# Side-chain substitutions in a minibinder against translation initiation factor 1A

The site considered here, on translation initiation factor 1A from Candidatus Parvarchaeota, poses a problem of mixed chemistry. Aromatic and aliphatic side chains lie among charged groups and loop backbone, so a binder must cover nonpolar surface without stranding polar atoms. All structures are computed models, and every binding outcome is a prediction drawn from them rather than a measurement.

Target sequence: MTEVPMFRFPRNGEMLGYVTQMLGFGRMYVKCTDDKIRLCQVKGSFSRYLWINEGDIVLVKPWEIEHDKKADVLYKYRKNEWDSLRAKGYLKDNLLNGN

Starting sequence of the 84-residue binder: SLEEFLEELIANGIPEKDARNFVRFLARLRQYGLEREVERLIRAARKIMDAARRGASEDEMDRLKEELDRAFDAAVEELARKMQ

A model of the two together, with the target as the first chain:
Amino acid sequence: MTEVPMFRFPRNGEMLGYVTQMLGFGRMYVKCTDDKIRLCQVKGSFSRYLWINEGDIVLVKPWEIEHDKKADVLYKYRKNEWDSLRAKGYLKDNLLNGN
Amino acid sequence: SLEEFLEELIANGIPEKDARNFVRFLARLRQYGLEREVERLIRAARKIMDAARRGASEDEMDRLKEELDRAFDAAVEELARKMQ
């Protein structure tokens, strides 16, 4: 069994975001750390996004086309992972306050 | 009504949470006078549900999901303009 870290840190082109509204059919508004609000989606079956809720922190990758408006959701962080994100400087309290 | 459409979504296998989120978004669009966008989204969702009931091919389902995506894109763009 490997002990590779379970949660996913942002890499090139990725950023964190706060889910402000679920829109149905795997679509959601996400306020991203660059202060842009993007229409984001999770591809695949319904089961991949049923556990995402408003108020969750997600990892997104903006699209190359419409980069400022669109992103894919890659990962949803559990609450016990938020402390690690804060410790690494990825998660600031102003994101959580709906800025 | 959107309440009747919510029941239609659930009856056609859309998980209740997902259906409620969609209907809430449609209600928001209506609040801003975006009826054309609401009708387009409803039509696209109905096509997906009808095709699933028929056992449509994966290719047809993908095409219908792309139509829904285009309807979402248009609705979000118009809503953003109304909110600016």

The binder engages the target mainly through its second and fourth helices and the loop preceding helix 2. Each variant is compared with the parent sequence, meaning the best design up to that point, which changes only when a variant improves on it. Both chains begin with a phenylalanine at position 25.

## N21S+F22W+L68R

N21S+F22W+L68R, compared with the parent sequence, is predicted to reduce affinity sharply. In the parent, binder Asn21 rests on target Met22, while binder Phe22 and Leu68 pack against target Phe25. The variant yields no reliable pose. Added bulk and charge may disrupt this nonpolar cluster, but the substitutions cannot be separated.

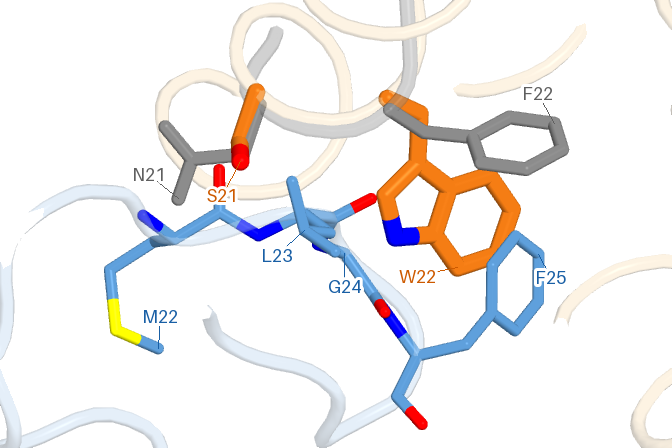
N21S and F22W overlaid on the earlier pose near target Met22 and Phe25, with old side chains gray, new ones orange and target residues blue. Here and below, any dashes link polar atoms that lie close in one sampled model; a bond that most other predictions lack is treated as absent in the text.

## F22K

With F22K alone, predicted binding deteriorates severely, and the complex cannot be modelled with confidence. A flexible, charged lysine is probably a poor replacement for the flat ring that meets target Phe25.

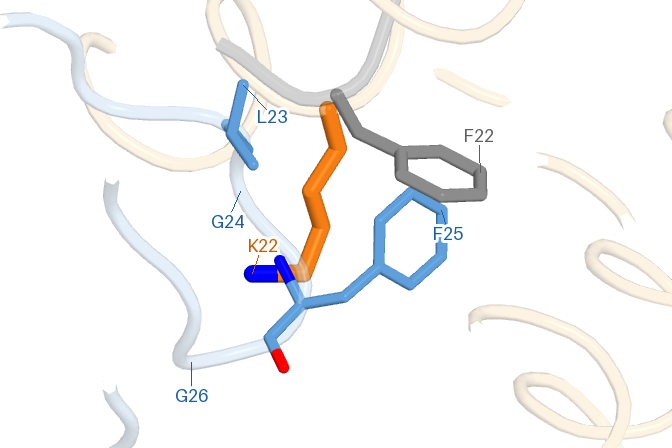
F22K beside target Leu23, Gly24, Phe25 and Gly26.

## F22V+D73E+V76L

F22V+D73E+V76L seems to hurt predicted binding. Binder Val22 touches target Gly24 and Phe25, and Glu73 preserves the salt bridge to target Lys70, but Leu76 retains target Leu39 while losing Tyr29. Binder Ile14 and Ala45 also leave target Phe25, a loss that new loop contacts with target Tyr49 and Trp51 apparently do not repay.

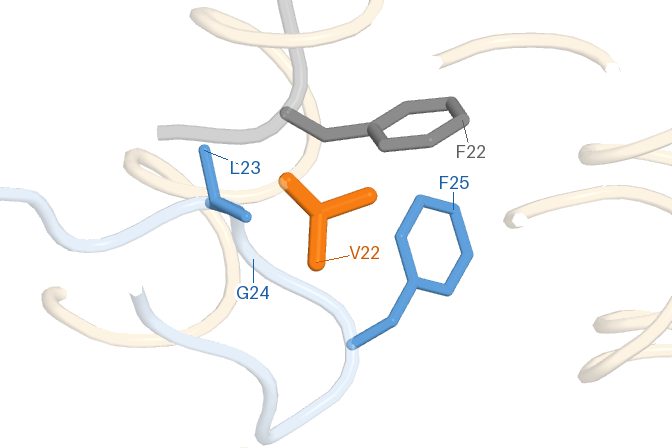
F22V beside target Leu23, Gly24 and Phe25.

## A45R

In the A45R variant, modelled recognition of the target is better, and it becomes the parent sequence. Arginine, on helix 3, packs against target Phe25 as alanine did, plausibly offering the ring more surface. Binder Leu68 loses that ring, but binder Asp18 gains it, along with a hydrogen bond to target Tyr49.

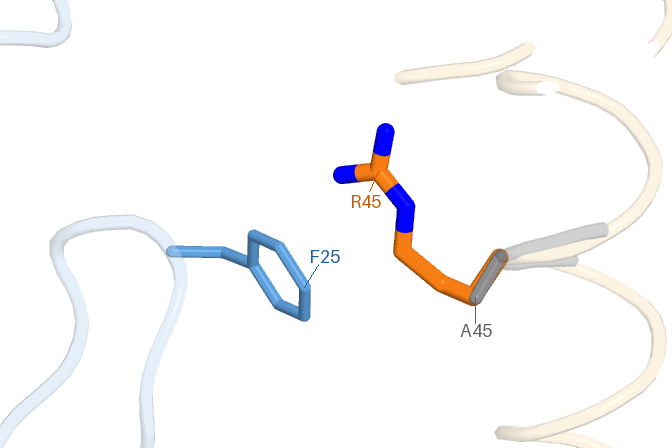
A45R beside target Phe25.

## N21D+K47D+D69S

N21D+K47D+D69S is judged an improved binder in the predictions and is carried forward. Binder Asp21 still rests on target Met22, position 47 has no stable contact before or after, and Ser69 replaces a salt bridge to target Arg27 with a hydrogen bond. Binder Lys17 loses hydrogen bonds to target Asn53 and the Leu50 backbone. These contacts do not explain the gain.

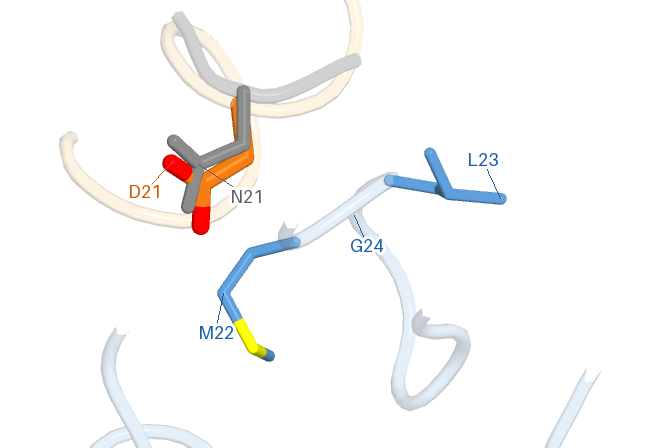
N21D beside target Met22, Leu23 and Gly24.

## R24Y

R24Y is predicted to lower affinity greatly relative to the parent sequence. Binder Arg24 forms a salt bridge with target Glu54, whereas tyrosine only grazes target Gln21. The neutral ring supplies neither the charge pairing nor appreciable packing, which probably accounts for the loss.

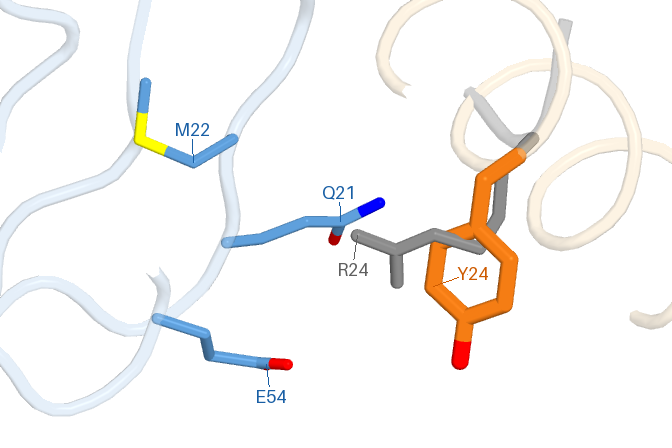
R24Y near target Gln21, Met22 and Glu54.

## F25Y+E66A+V76H

With F25Y+E66A+V76H, predicted binding improves, and all three substitutions enter the parent sequence. Binder Tyr25 keeps the packing on target Leu23 and adds packing and a hydrogen bond with target Tyr29. Binder His76 covers target Tyr29 and Leu39, as valine did, while binder position 66 remains out of steady contact.

Binder Arg28 and Phe72 gain packing on target Gln21 and Leu23, respectively, although binder Glu77 now approaches the like-charged target Glu66. Fuller coverage of the target's strands may explain the gain, but no substitution is isolated.

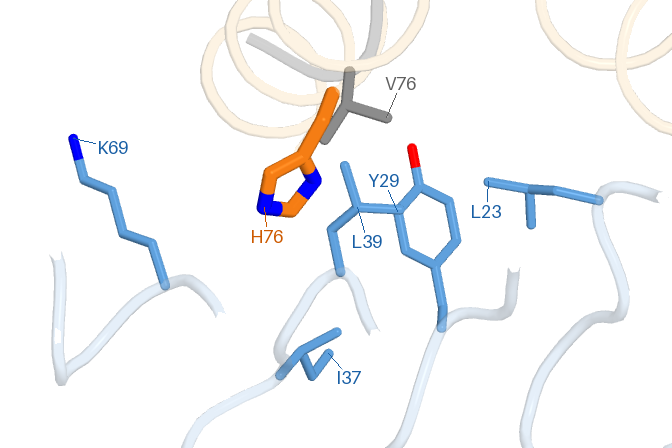
V76H among target Leu23, Tyr29, Ile37, Leu39 and Lys69.

## E7Q+R28M+D62A

E7Q+R28M+D62A seems to matter little for predicted binding and is not retained. Binder positions 7 and 62 make no lasting target contact in either form. Methionine barely reaches target Gln21, to which binder Arg28 offers packing and a hydrogen bond, so that interaction appears dispensable here.

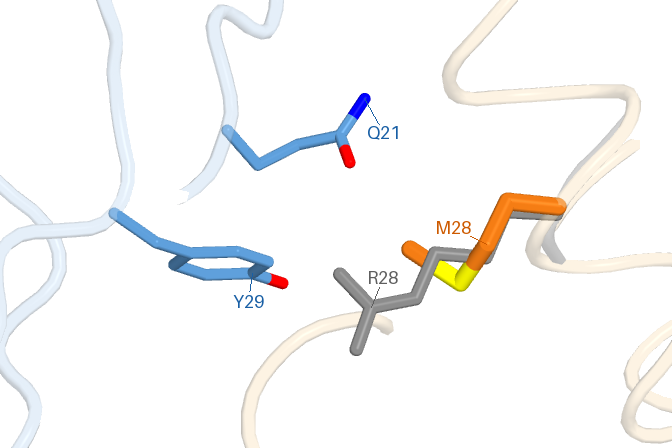
R28M near target Gln21 and Tyr29.

## F22L+D73N+E77D

In the F22L+D73N+E77D variant, modelled recognition is much poorer. Binder Leu22 still meets target Phe25, and Asp77 keeps the salt bridge that Glu77 makes with target Lys69, though not its packing. Neutral Asn73 forfeits the salt bridge to target Lys70. The lost charge and the lost aromatic ring may both contribute.

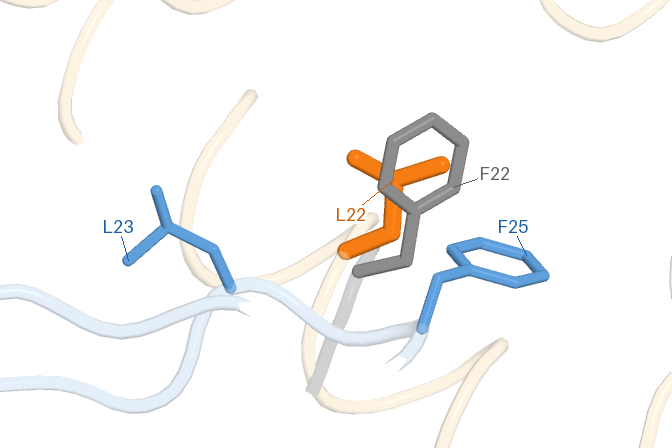
F22L beside target Leu23 and Phe25.

## D73L

The predicted verdict on D73L is a severely impaired binder. Leucine packs on target Leu39 and Lys70 but cannot pair with the lysine's charge, and binder Pro15 and Lys17 lose target Leu50. This single substitution suggests that nonpolar contact cannot replace the carboxylate.

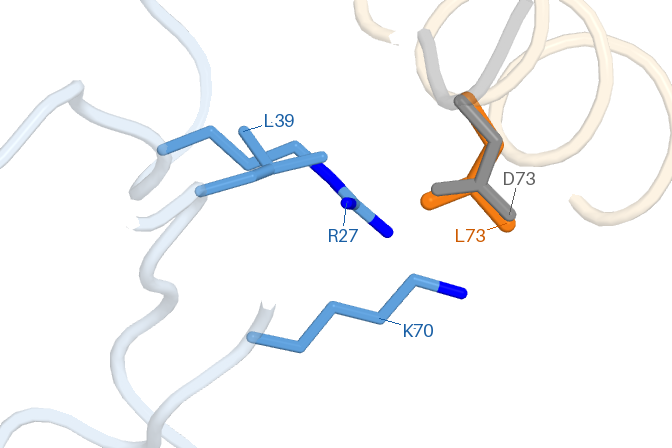
D73L among target Arg27, Leu39 and Lys70.

## F22N+D73A+L79H

F22N+D73A+L79H is expected to reduce affinity substantially. Binder Asn22 touches target Phe25 and hydrogen-bonds to its backbone, but Ala73 loses target Lys70, and His79 lacks the leucine's packing on target Tyr29. The pose shifts, bringing binder Tyr25, Leu26 and Leu41 onto target Phe25 while Ile14 leaves it and the contacts with target Leu50 disappear. The new packing apparently fails to compensate.

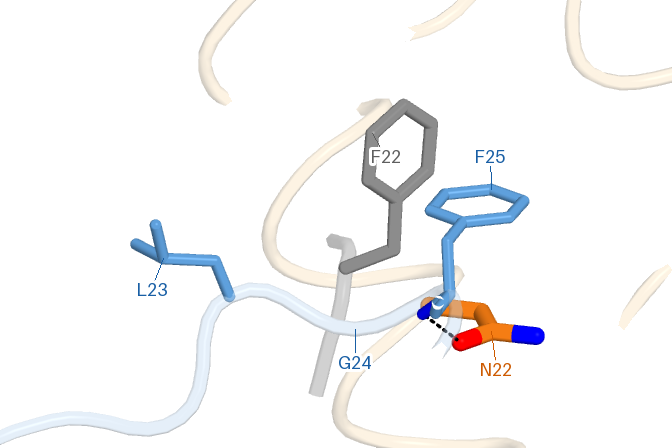
F22N beside target Leu23, Gly24 and Phe25.

## K17V+F72Q+L79I

Under K17V+F72Q+L79I, predicted binding falls far below that of the parent sequence. There, binder Lys17 engages target Leu50 and the Ile52 backbone, Phe72 covers target Leu23 and Arg27, and Leu79 meets target Tyr29. No dependable pose emerges for the variant, perhaps because separate parts of the interface are disturbed at once.

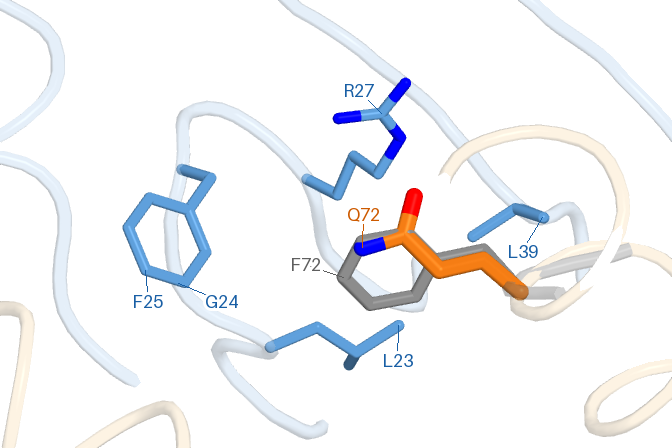
F72Q overlaid on the earlier pose near target Leu23, Arg27 and Leu39.

## D18G+Y25F+R45L

D18G+Y25F+R45L appears to harm predicted binding considerably. Glycine gives up binder Asp18's hydrogen bonds to target Tyr49 and the Phe25 backbone, and hardly touches the target. Binder Phe25 keeps its packing but cannot hydrogen-bond to target Tyr29, while Leu45 still meets target Phe25. Packing on target Leu50 also lapses. The polar bonds may matter, although their effects are confounded.

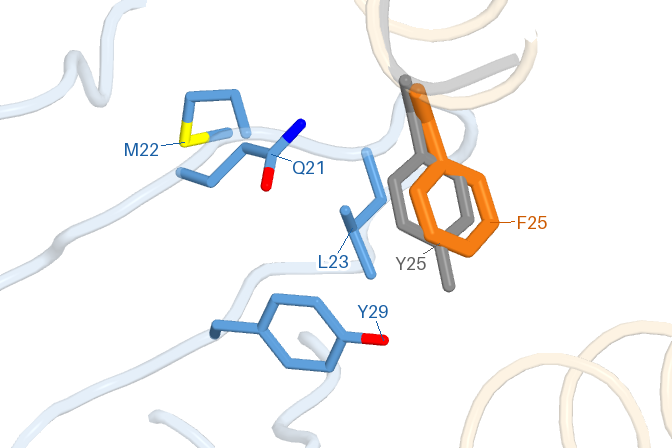
Y25F among target Gln21, Met22, Leu23 and Tyr29.

## F22V+D73W+A75Y

For F22V+D73W+A75Y, modelled recognition is far weaker, and no pose is trustworthy. The variant removes the ring facing target Phe25 and the charge facing target Lys70. It also enlarges binder Ala75, which only brushes target Tyr29, so crowding is a further possibility.

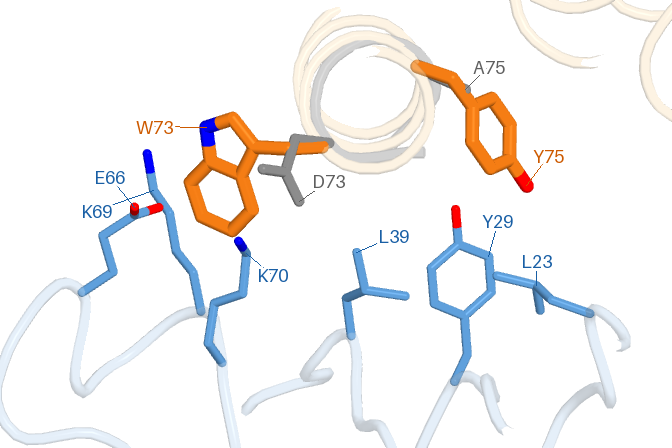
D73W and A75Y overlaid on the earlier pose near target Tyr29, Leu39 and Lys70.

## F22Y

F22Y is rated a greatly impaired binder in the predictions. Tyrosine still packs on target Phe25, but binder Pro15 and Lys17 lose target Leu50, with Lys17 gaining target Trp51, and binder Asp18 loses its bond to target Tyr49. Even an added hydroxyl seems to disturb the fit, suggesting that aromaticity alone is insufficient.

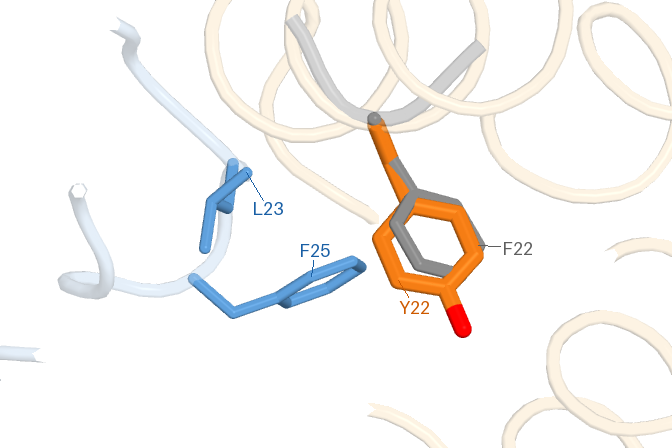
F22Y beside target Leu23 and Phe25.

## K17L

K17L is predicted to weaken affinity markedly. Binder Lys17 lays its chain on target Leu50 and hydrogen-bonds to the Ile52 backbone, whereas leucine holds no steady contact. Binder Pro15 also loses target Leu50, and binder Asp18 its bond to target Tyr49, despite a new bond from binder His76 to target Tyr29. The lysine may therefore anchor this edge of the interface.

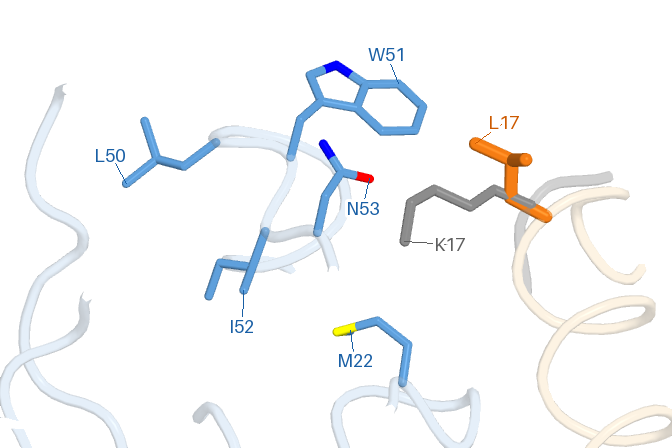
K17L near target Leu50, Trp51, Ile52 and Asn53.

## F22V+Y25P+R28K

With F22V+Y25P+R28K, predicted binding declines steeply, leaving no credible pose. The variant removes the binder rings that meet target Phe25, Leu23 and Tyr29, and alters the partner of target Gln21. Proline, lacking a backbone amide hydrogen, may also distort helix 2.

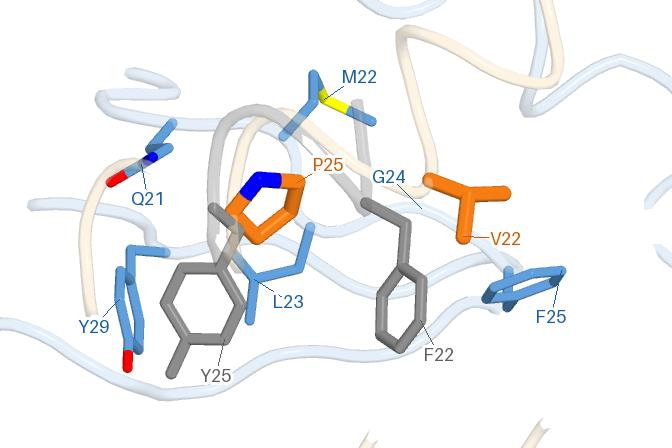
Y25P and F22V overlaid on the earlier pose near target Leu23, Phe25 and Tyr29.

## K17M

K17M seems very damaging to predicted binding. Methionine resembles lysine in its long, unbranched chain, yet makes no stable contact, and the Pro15 and Asp18 interactions lost with leucine are lost again. Together, these variants suggest that the terminal amino group matters more than hydrophobic reach.

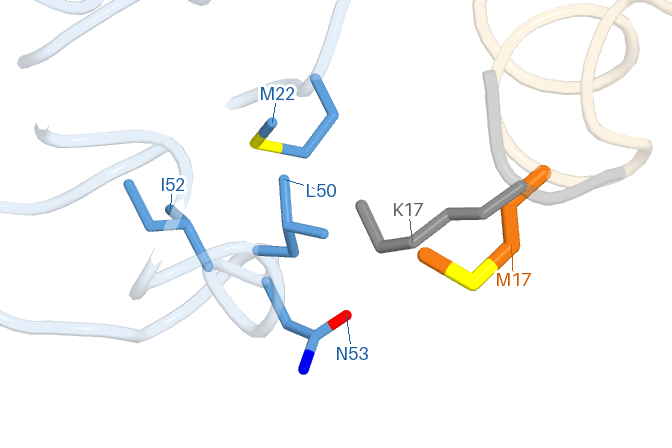
K17M near target Leu50, Ile52 and Asn53.

## Y25F+R45M+F72W

In the Y25F+R45M+F72W variant, modelled recognition is much worse, and the pose is unresolved. The substitutions remove the hydroxyl bonded to target Tyr29, neutralize the side chain beside target Phe25 and enlarge the ring over target Leu23 and Arg27. Any of them could be responsible.

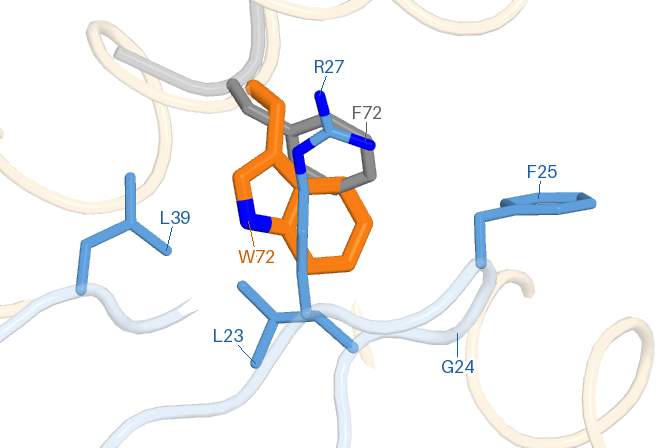
F72W overlaid on the earlier pose near target Leu23, Arg27 and Leu39.

## The resulting design

The best design overall combines A45R, N21D+K47D+D69S and F25Y+E66A+V76H. It is predicted to bind far better than the starting sequence, with a confidently modelled interface.

Final sequence: SLEEFLEELIANGIPEKDARDFVRYLARLRQYGLEREVERLIRARRDIMDAARRGASEDEMDRLKAELSRAFDAAHEELARKMQ

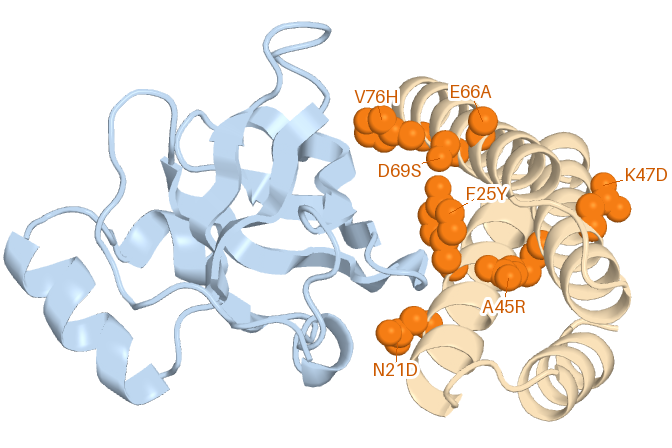
The final complex, with the target pale blue, the binder pale orange and side chains that differ from the start as orange spheres.

## What this target asks of a binder

The predictions favor enclosing target Phe25 with binder Ile14, Asp18, Phe22 and Arg45. Phenylalanine is preferred at position 22, where every variant carrying a replacement fares worse, and arginine outperforms alanine at 45. Over target Leu23, Tyr29 and Leu39, the favored arrangement uses binder Tyr25, Phe72, His76 and Leu79, although these are tested only in combination.

Around this packing, the models favor specific polar partners: binder Lys17 for the target's Ile52 backbone, Arg24 for target Glu54 and a carboxylate at 73 for target Lys70. Binder Asp18 adds hydrogen bonds to target Tyr49 and the Phe25 backbone. The salt bridge from binder position 69 and the hydrogen bond from position 28 appear more negotiable.

The predictions chiefly argue against adding a charge or hydroxyl at binder position 22, and against exchanging the charged groups at 17, 24 and 73 for hydrophobic or aromatic side chains.